# Side-chain choices in a minibinder against a bacterial PIN domain protein

The chemical problem at this site on a bacterial PIN domain-containing protein was its mixed character. Leucines, prolines and glycines lay between a charged patch and a helix lined with polar side chains, so a binder had to cover nonpolar surface without stranding groups that would otherwise hydrogen-bond to water.

Target sequence: MAASLLLDAHALLWWLVEPEKLSGIAQKAIGDPAAAIFVSAASGWEIATKARLGQLPGAEGLLLNLPSLLQQQGFQPLAVQLHHGVRAGAYPQAHRDPFDRLLAAQAELEGLQLVSIDPALATFPCRLLW

Starting binder, 64 residues: SQEERDRALYEIYTEDLEISRANLYLAKKAGDEEGARKYRAIYITLLGLNSQVYERMPEAAAAQ

Computed backbone of the complex, before any changes:
């Protein structure tokens, strides 16, 4: 199996809108045609929340078409399963961001490398790429 | 035809995406925060429109 990556919401949005904010390593990894790129339903929730709070003006069409946009990029949506939620809640780390905890759990349990700039995620038992 | 109209729209939106991304970069380089917010919103809007048109095109089915 080629590289299997899970993008956090920031990495996805930067890839789509402002790719210069990605590290060179992240850009190369996401752009590799052999890579399998996943985007969590949790990130869909996070992006929709940013839009509702006024942080993504113009995002209405993007949100309505997010599955199609991911498909056009060759990215795969990743459902949040019950065992992802249980694992995320069970982590002993003090990190409180529920999106980060869910992404870390999905990366750990699905064997994906989590693409994120956030160094706090290094404390979770998942592989980070940046 | 509808296929011809969709293809023309896709090309227009693709060009507009390139223009708005360039303007976003220039606004950021100039420290023009208001301009950056404007072009980012335009770019995000165009992403939705471009994706919607592409979804109707034959190429979308072939790329499944």
């Amino acid at each position: 199996m080629a590289a299997s990556l899970l993008l956090d919401a920031h990495a996805l949005l930067w890839w789509l809108v402002e790719p210069e904010k990605l590290s060179g390593i992240a850009q190369k990894a996401i752009g590799d045609p052999a890579a399998a790129i996943f985007v969590s339903a949790a990130s869909g929730w996070e992006i929709a929340t940013k839009a509702r709070l006024g942080q993504l003006p113009g995002a209405e069409g993007l949100l309505l078409n997010l599955p199609s946009l991911l498909q056009q990029q060759g990215f795969q949506p990743l459902a949040v399963q019950l065992h992802h939620g249980v694992r995320a809640g069970a982590y002993p780390q003090a990190h409180r961001d529920p999106f980060d905890r869910l992404l870390a759990a999905q990366a750990e349990l699905e064997g994906l490398q989590l693409v994120s700039i956030d160094p706090a995620l290094a404390t979770f038992p998942c592989r980070l790429l940046w | 035809s509808q296929e011809e109209r969709d293809r023309a729209l896709y090309e227009i939106y693709t060009e507009d995406l390139e223009i708005s991304r360039a303007n976003l970069y220039l606004a950021k380089k100039a420290g023009d925060e208001e301009g950056a917010r404007k072009y980012r919103a335009i770019y995000i809007t165009l992403l939705g429109l471009n994706s919607q048109v592409y979804e109707r095109m034959p190429e979308a089915a072939a790329a499944q």

All structures and binding outcomes here were computed, and none was measured in an experiment. Each mutant was built on the best design so far, called the reference, and compared with it. Substitutions always refer to the binder.

## 1. L47F

L47, in the binder's second helix, rested against target L16. For the L47F variant, the predicted interface was far worse. No reliable bound arrangement emerged, possibly because the broad, rigid phenyl ring fitted poorly where leucine had sat. Leucine stayed.

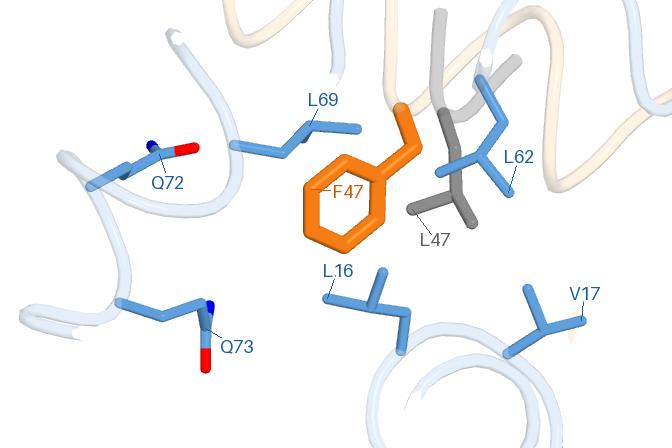
L47F near target L16, V17, L62 and L69, with the old side chain gray, the new one orange and target residues blue. Here and below, any dashes link polar atoms that lie close in one sampled model; the text counts only contacts that most of the models share.

## 2. A41V

A41, also in helix 2, touched P57 in a target loop. Introducing A41V gave roughly steady predicted binding. Valine still met P57, while elsewhere binder Y10 and N50 gained hydrogen bonds to target Q72, and binder I44 and E55 lost their contacts with target L62 and S68. The extra methyl groups apparently offered no net benefit, and the reference was unchanged.

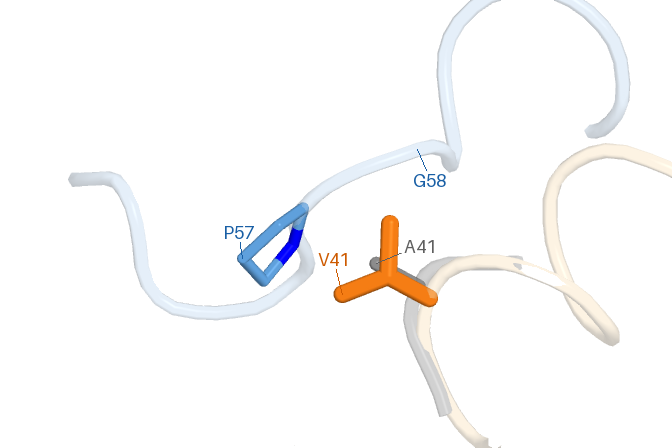
A41V beside target P57 and G58.

## 3. K28H

K28, in helix 1, formed salt bridges with target E18 and E20 but lay near the like charge of target K21. Against the reference, K28H was computed to be about equivalent. Histidine hydrogen-bonded to E18, and binder R21 lost its packing against target P19. Relief from repulsion may have offset the lost salt bridges. Lysine was retained.

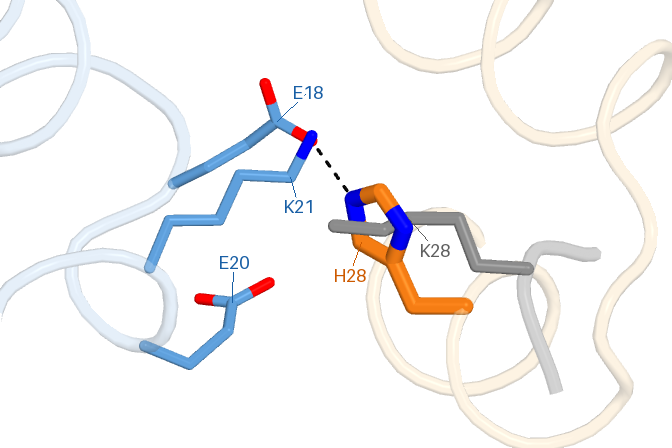
K28H with target E18, E20 and K21.

## 4. R40M

R40, in helix 2, lay along target E18 and formed a salt bridge with it, also close to target K21. Predicted binding with R40M worsened sharply, and the binder could not be placed with confidence. Methionine can mimic arginine's hydrocarbon stem but cannot pair with a carboxylate, which suggested that the charged tip mattered. The mutant was dropped.

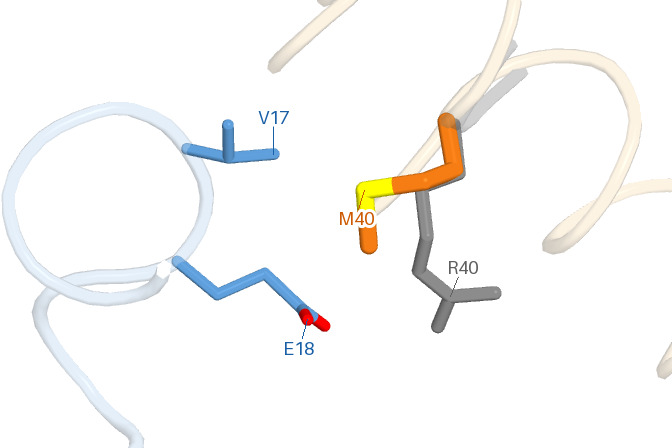
R40M next to target V17 and E18.

## 5. R40I+Q64Y

This mutant replaced the same partner of target E18 along with the binder's terminal Q64, which only grazed target Q71. For the R40I+Q64Y variant, the modelled interface was far worse, with no dependable binding geometry. Loss of the salt bridge would fit both replacements of R40, although the effect of Q64Y could not be separated. Neither substitution was kept.

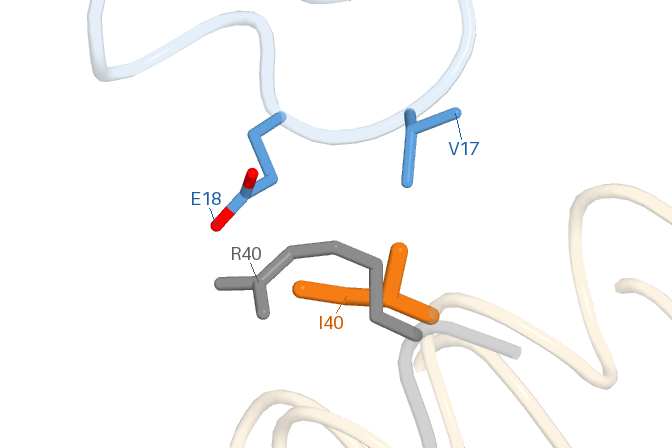
R40I next to target V17 and E18.

## 6. R21Y

R21, in helix 1, leaned on target P19. Introducing R21Y led to much looser predicted binding, and the complex was too uncertain to read contacts from. Aromatic rings often stack well on proline, but this position may have needed arginine's flexibility or its positive charge near the target's glutamates. Arginine stayed.

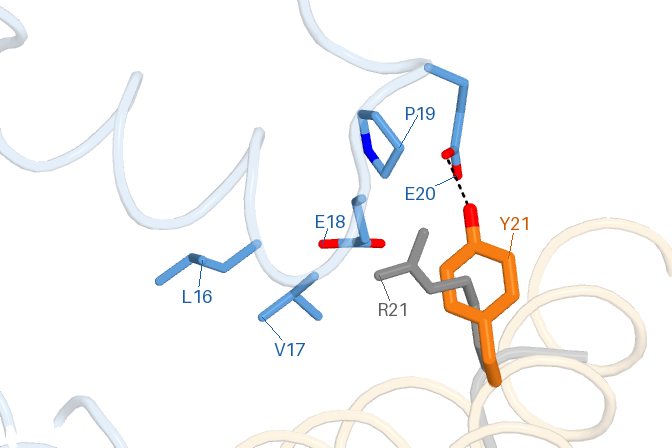
R21Y alongside target L16, V17, E18, P19 and E20.

## 7. R21L

Here the arginine lying against target P19 became leucine. Compared with the reference, R21L was predicted to be far weaker, again without a trustworthy placement. Since neither an aromatic nor an aliphatic replacement served, nonpolar contact with proline was probably only part of arginine's role. The reference stood.

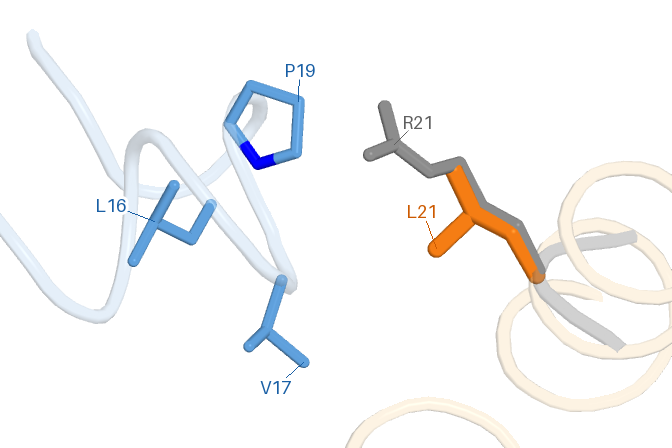
R21L, laid onto the earlier design's pose, with target L16, V17 and P19.

## 8. A41L

The alanine facing target P57 was next exchanged for leucine. Computed binding with A41L fell steeply, leaving no well-defined complex. Valine had been tolerated, so leucine's branching farther from the backbone may have crowded the target loop. Alanine was retained.

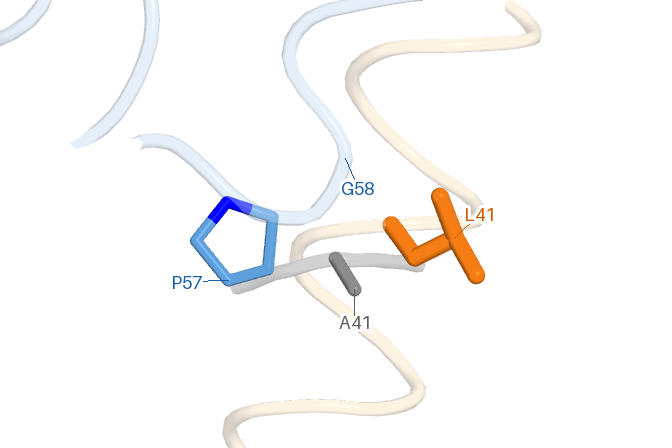
A41L beside target P57 and G58.

## 9. L47H+E55S

In helix 2, L47 contacted target L16, and E55 hydrogen-bonded to target S68. The L47H+E55S variant was predicted to bind about as well as the reference.

Histidine kept the packing against L16 and added a hydrogen bond to its backbone, whereas serine hardly reached S68. Binder Y10 and N50 gained hydrogen bonds to target Q72, and binder Y54 met target Q71. A smaller, polar ring may have suited position 47 better than phenylalanine did, though gains and losses from the pair could have cancelled. Neither went forward.

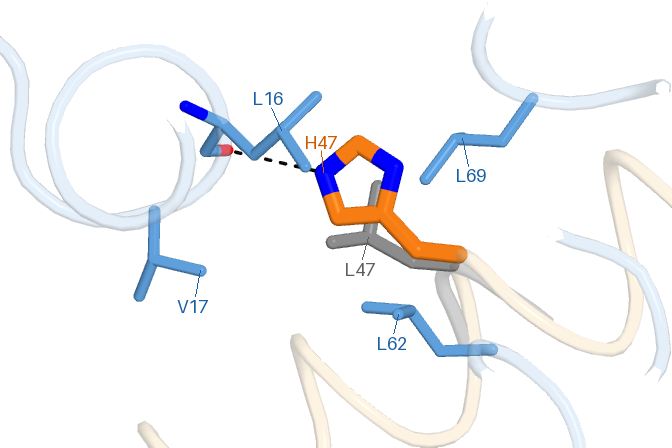
L47H among target L16, V17, L62 and L69.

## 10. A41E

This substitution put a negative charge where alanine touched target P57. Introducing A41E left predicted binding about level. Glutamate maintained the P57 contact, while binder S51 lost its hydrogen bond to target Q72. Length alone therefore did not explain the leucine result; perhaps glutamate could turn its tip toward water. The reference was unchanged.

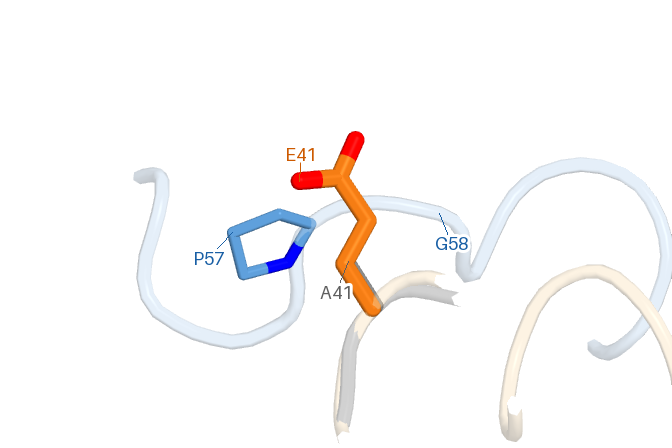
A41E beside target P57 and G58.

## 11. L24F

L24, in helix 1, sat against target E18. Relative to the reference, L24F was weaker in the prediction, and no convincing bound position was found. The ring might have disturbed the salt bridges around E18, but there were no reliable contacts to confirm that. Leucine stayed.

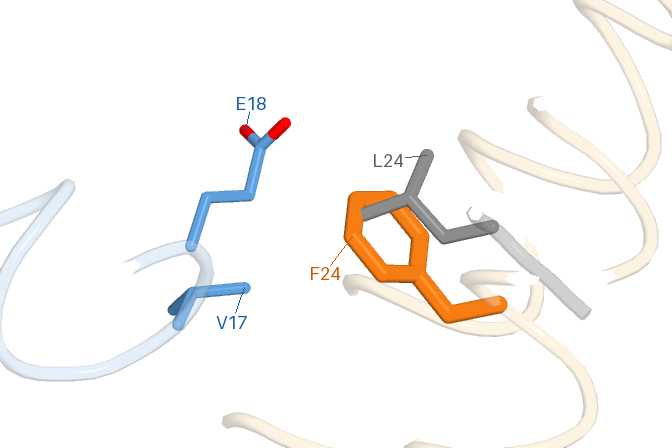
L24F near target V17 and E18.

## 12. Y54W

Y54, late in helix 2, lay against target Q72. Predicted binding with Y54W improved greatly. Tryptophan covered both Q71 and Q72 of the target, binder Y10 and N50 gained hydrogen bonds to Q72, and binder S51 switched its hydrogen bond from Q72 to the backbone of target L69.

The larger indole probably offered the glutamines a broader surface to lie on. The Y10 and N50 bonds had also appeared in mutants that made no difference, so they were unlikely to explain the gain alone. This mutant became the reference.

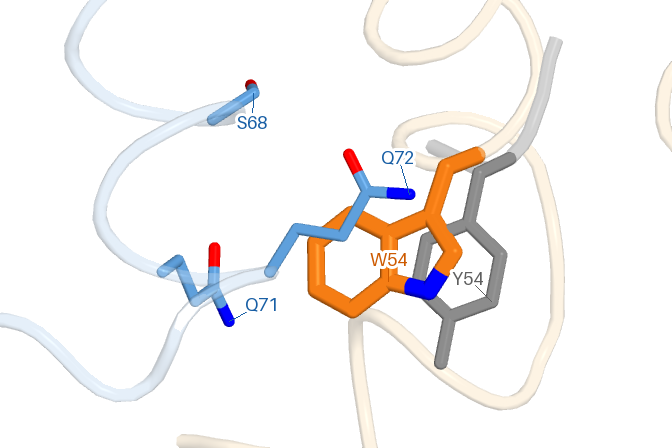
Y54W with target S68, Q71 and Q72.

## 13. S51A

In the new reference, S51 of helix 2 touched target L69 and hydrogen-bonded to its backbone. For the S51A variant, the modelled interface was better. Alanine preserved the L69 packing and binder W54 gained contact with target S68, although binder Y10 lost its bond to target Q72.

Burying a hydroxyl means stripping away its water, and serine's hydrogen bond may not have repaid that cost. Alanine also favors helix formation. S51A was carried forward with Y54W.

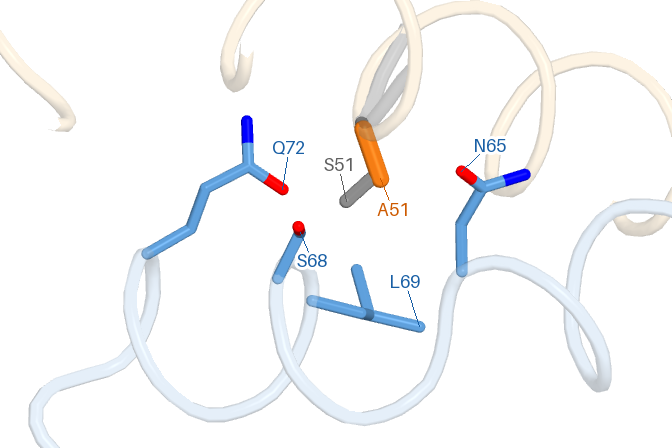
S51A among target N65, S68, L69 and Q72.

## 14. Y25W

Y25, in helix 1, rested on target E20 and hydrogen-bonded to it in this reference. Introducing Y25W produced essentially steady predicted binding. Tryptophan made no consistent contact with the target, suggesting that tyrosine's interaction had contributed little. The substitution was not adopted.

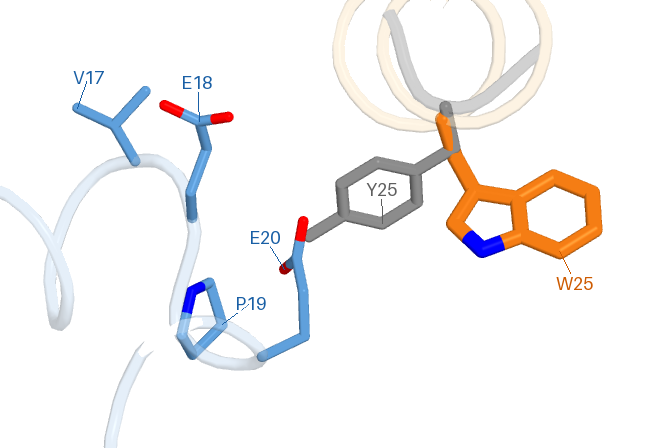
Y25W near target V17, E18, P19 and E20.

## 15. N50T

N50, in helix 2, hydrogen-bonded to target Q72. Set against the reference, N50T was computed to be weaker. Threonine only brushed Q72, and binder W54 lost contact with target S68, even as binder Y10 regained its Q72 bond. The shorter, branched side chain probably could not match the reach of asparagine's amide, and N50 stayed.

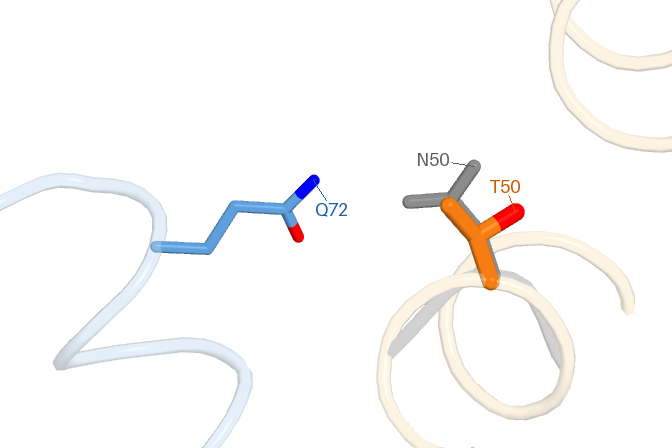
N50T opposite target Q72.

## 16. Y43H+E55K

Both positions lay in helix 2. Y43 hydrogen-bonded to the backbone of target L16 and touched target V17, while E55 packed against and hydrogen-bonded to target S68. Predicted binding with Y43H+E55K improved.

Histidine reproduced both of tyrosine's interactions with a smaller ring. Lysine still lay against S68 but hydrogen-bonded to target N65 instead. A neater fit at position 43, the new partner for position 55, or both could have helped, as neither substitution was tested alone. The pair was kept.

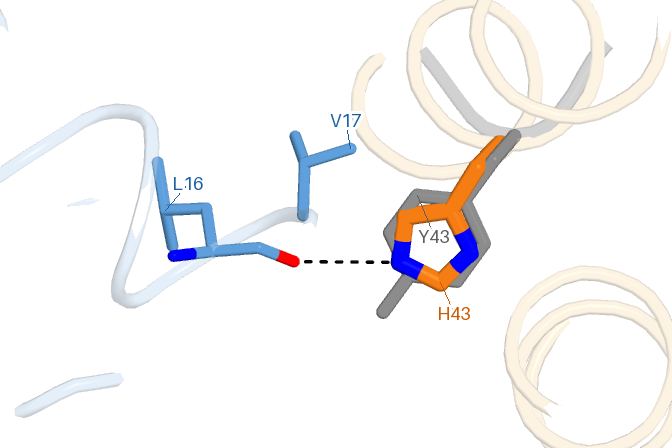
Y43H beside target L16 and V17.

## What this target wants from a binder

The best design overall carried Y43H+S51A+Y54W+E55K. It had a confidently modelled interface and was predicted to bind far better than the start.

Final sequence: SQEERDRALYEIYTEDLEISRANLYLAKKAGDEEGARKYRAIHITLLGLNAQVWKRMPEAAAAQ

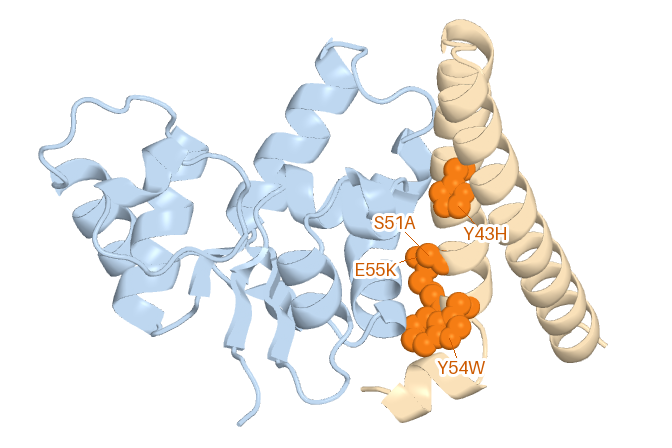
The whole final complex, with the target pale blue, the binder pale orange and side chains that differ from the start as orange spheres.

Around the target's charged patch, the predictions favored arginine at binder positions 21 and 40. In the final design, R21 met target P19 and the L16 backbone, while R40 paired with target E18. Binder positions 25 and 28 were more forgiving, despite their polar contacts.

Across the middle, the predictions favored side chains of modest size: binder A41 on target P57, L47 on target L16 and L62, and A51 on target L69. Binder I44 covered target G58 and A59 but was never varied. Tyrosine or histidine at position 43 supplied a hydrogen bond to the target's L16 backbone.

Along the polar helix, the largest predicted gain came from tryptophan at position 54, which finally spanned target S68, Q71 and Q72. Asparagine was preferred to threonine at 50, and lysine at 55 was favored together with histidine at 43. The changes to avoid, by these predictions, were swapping either arginine for a hydrophobic or aromatic residue, placing phenylalanine at 24 or 47, and placing leucine at 41.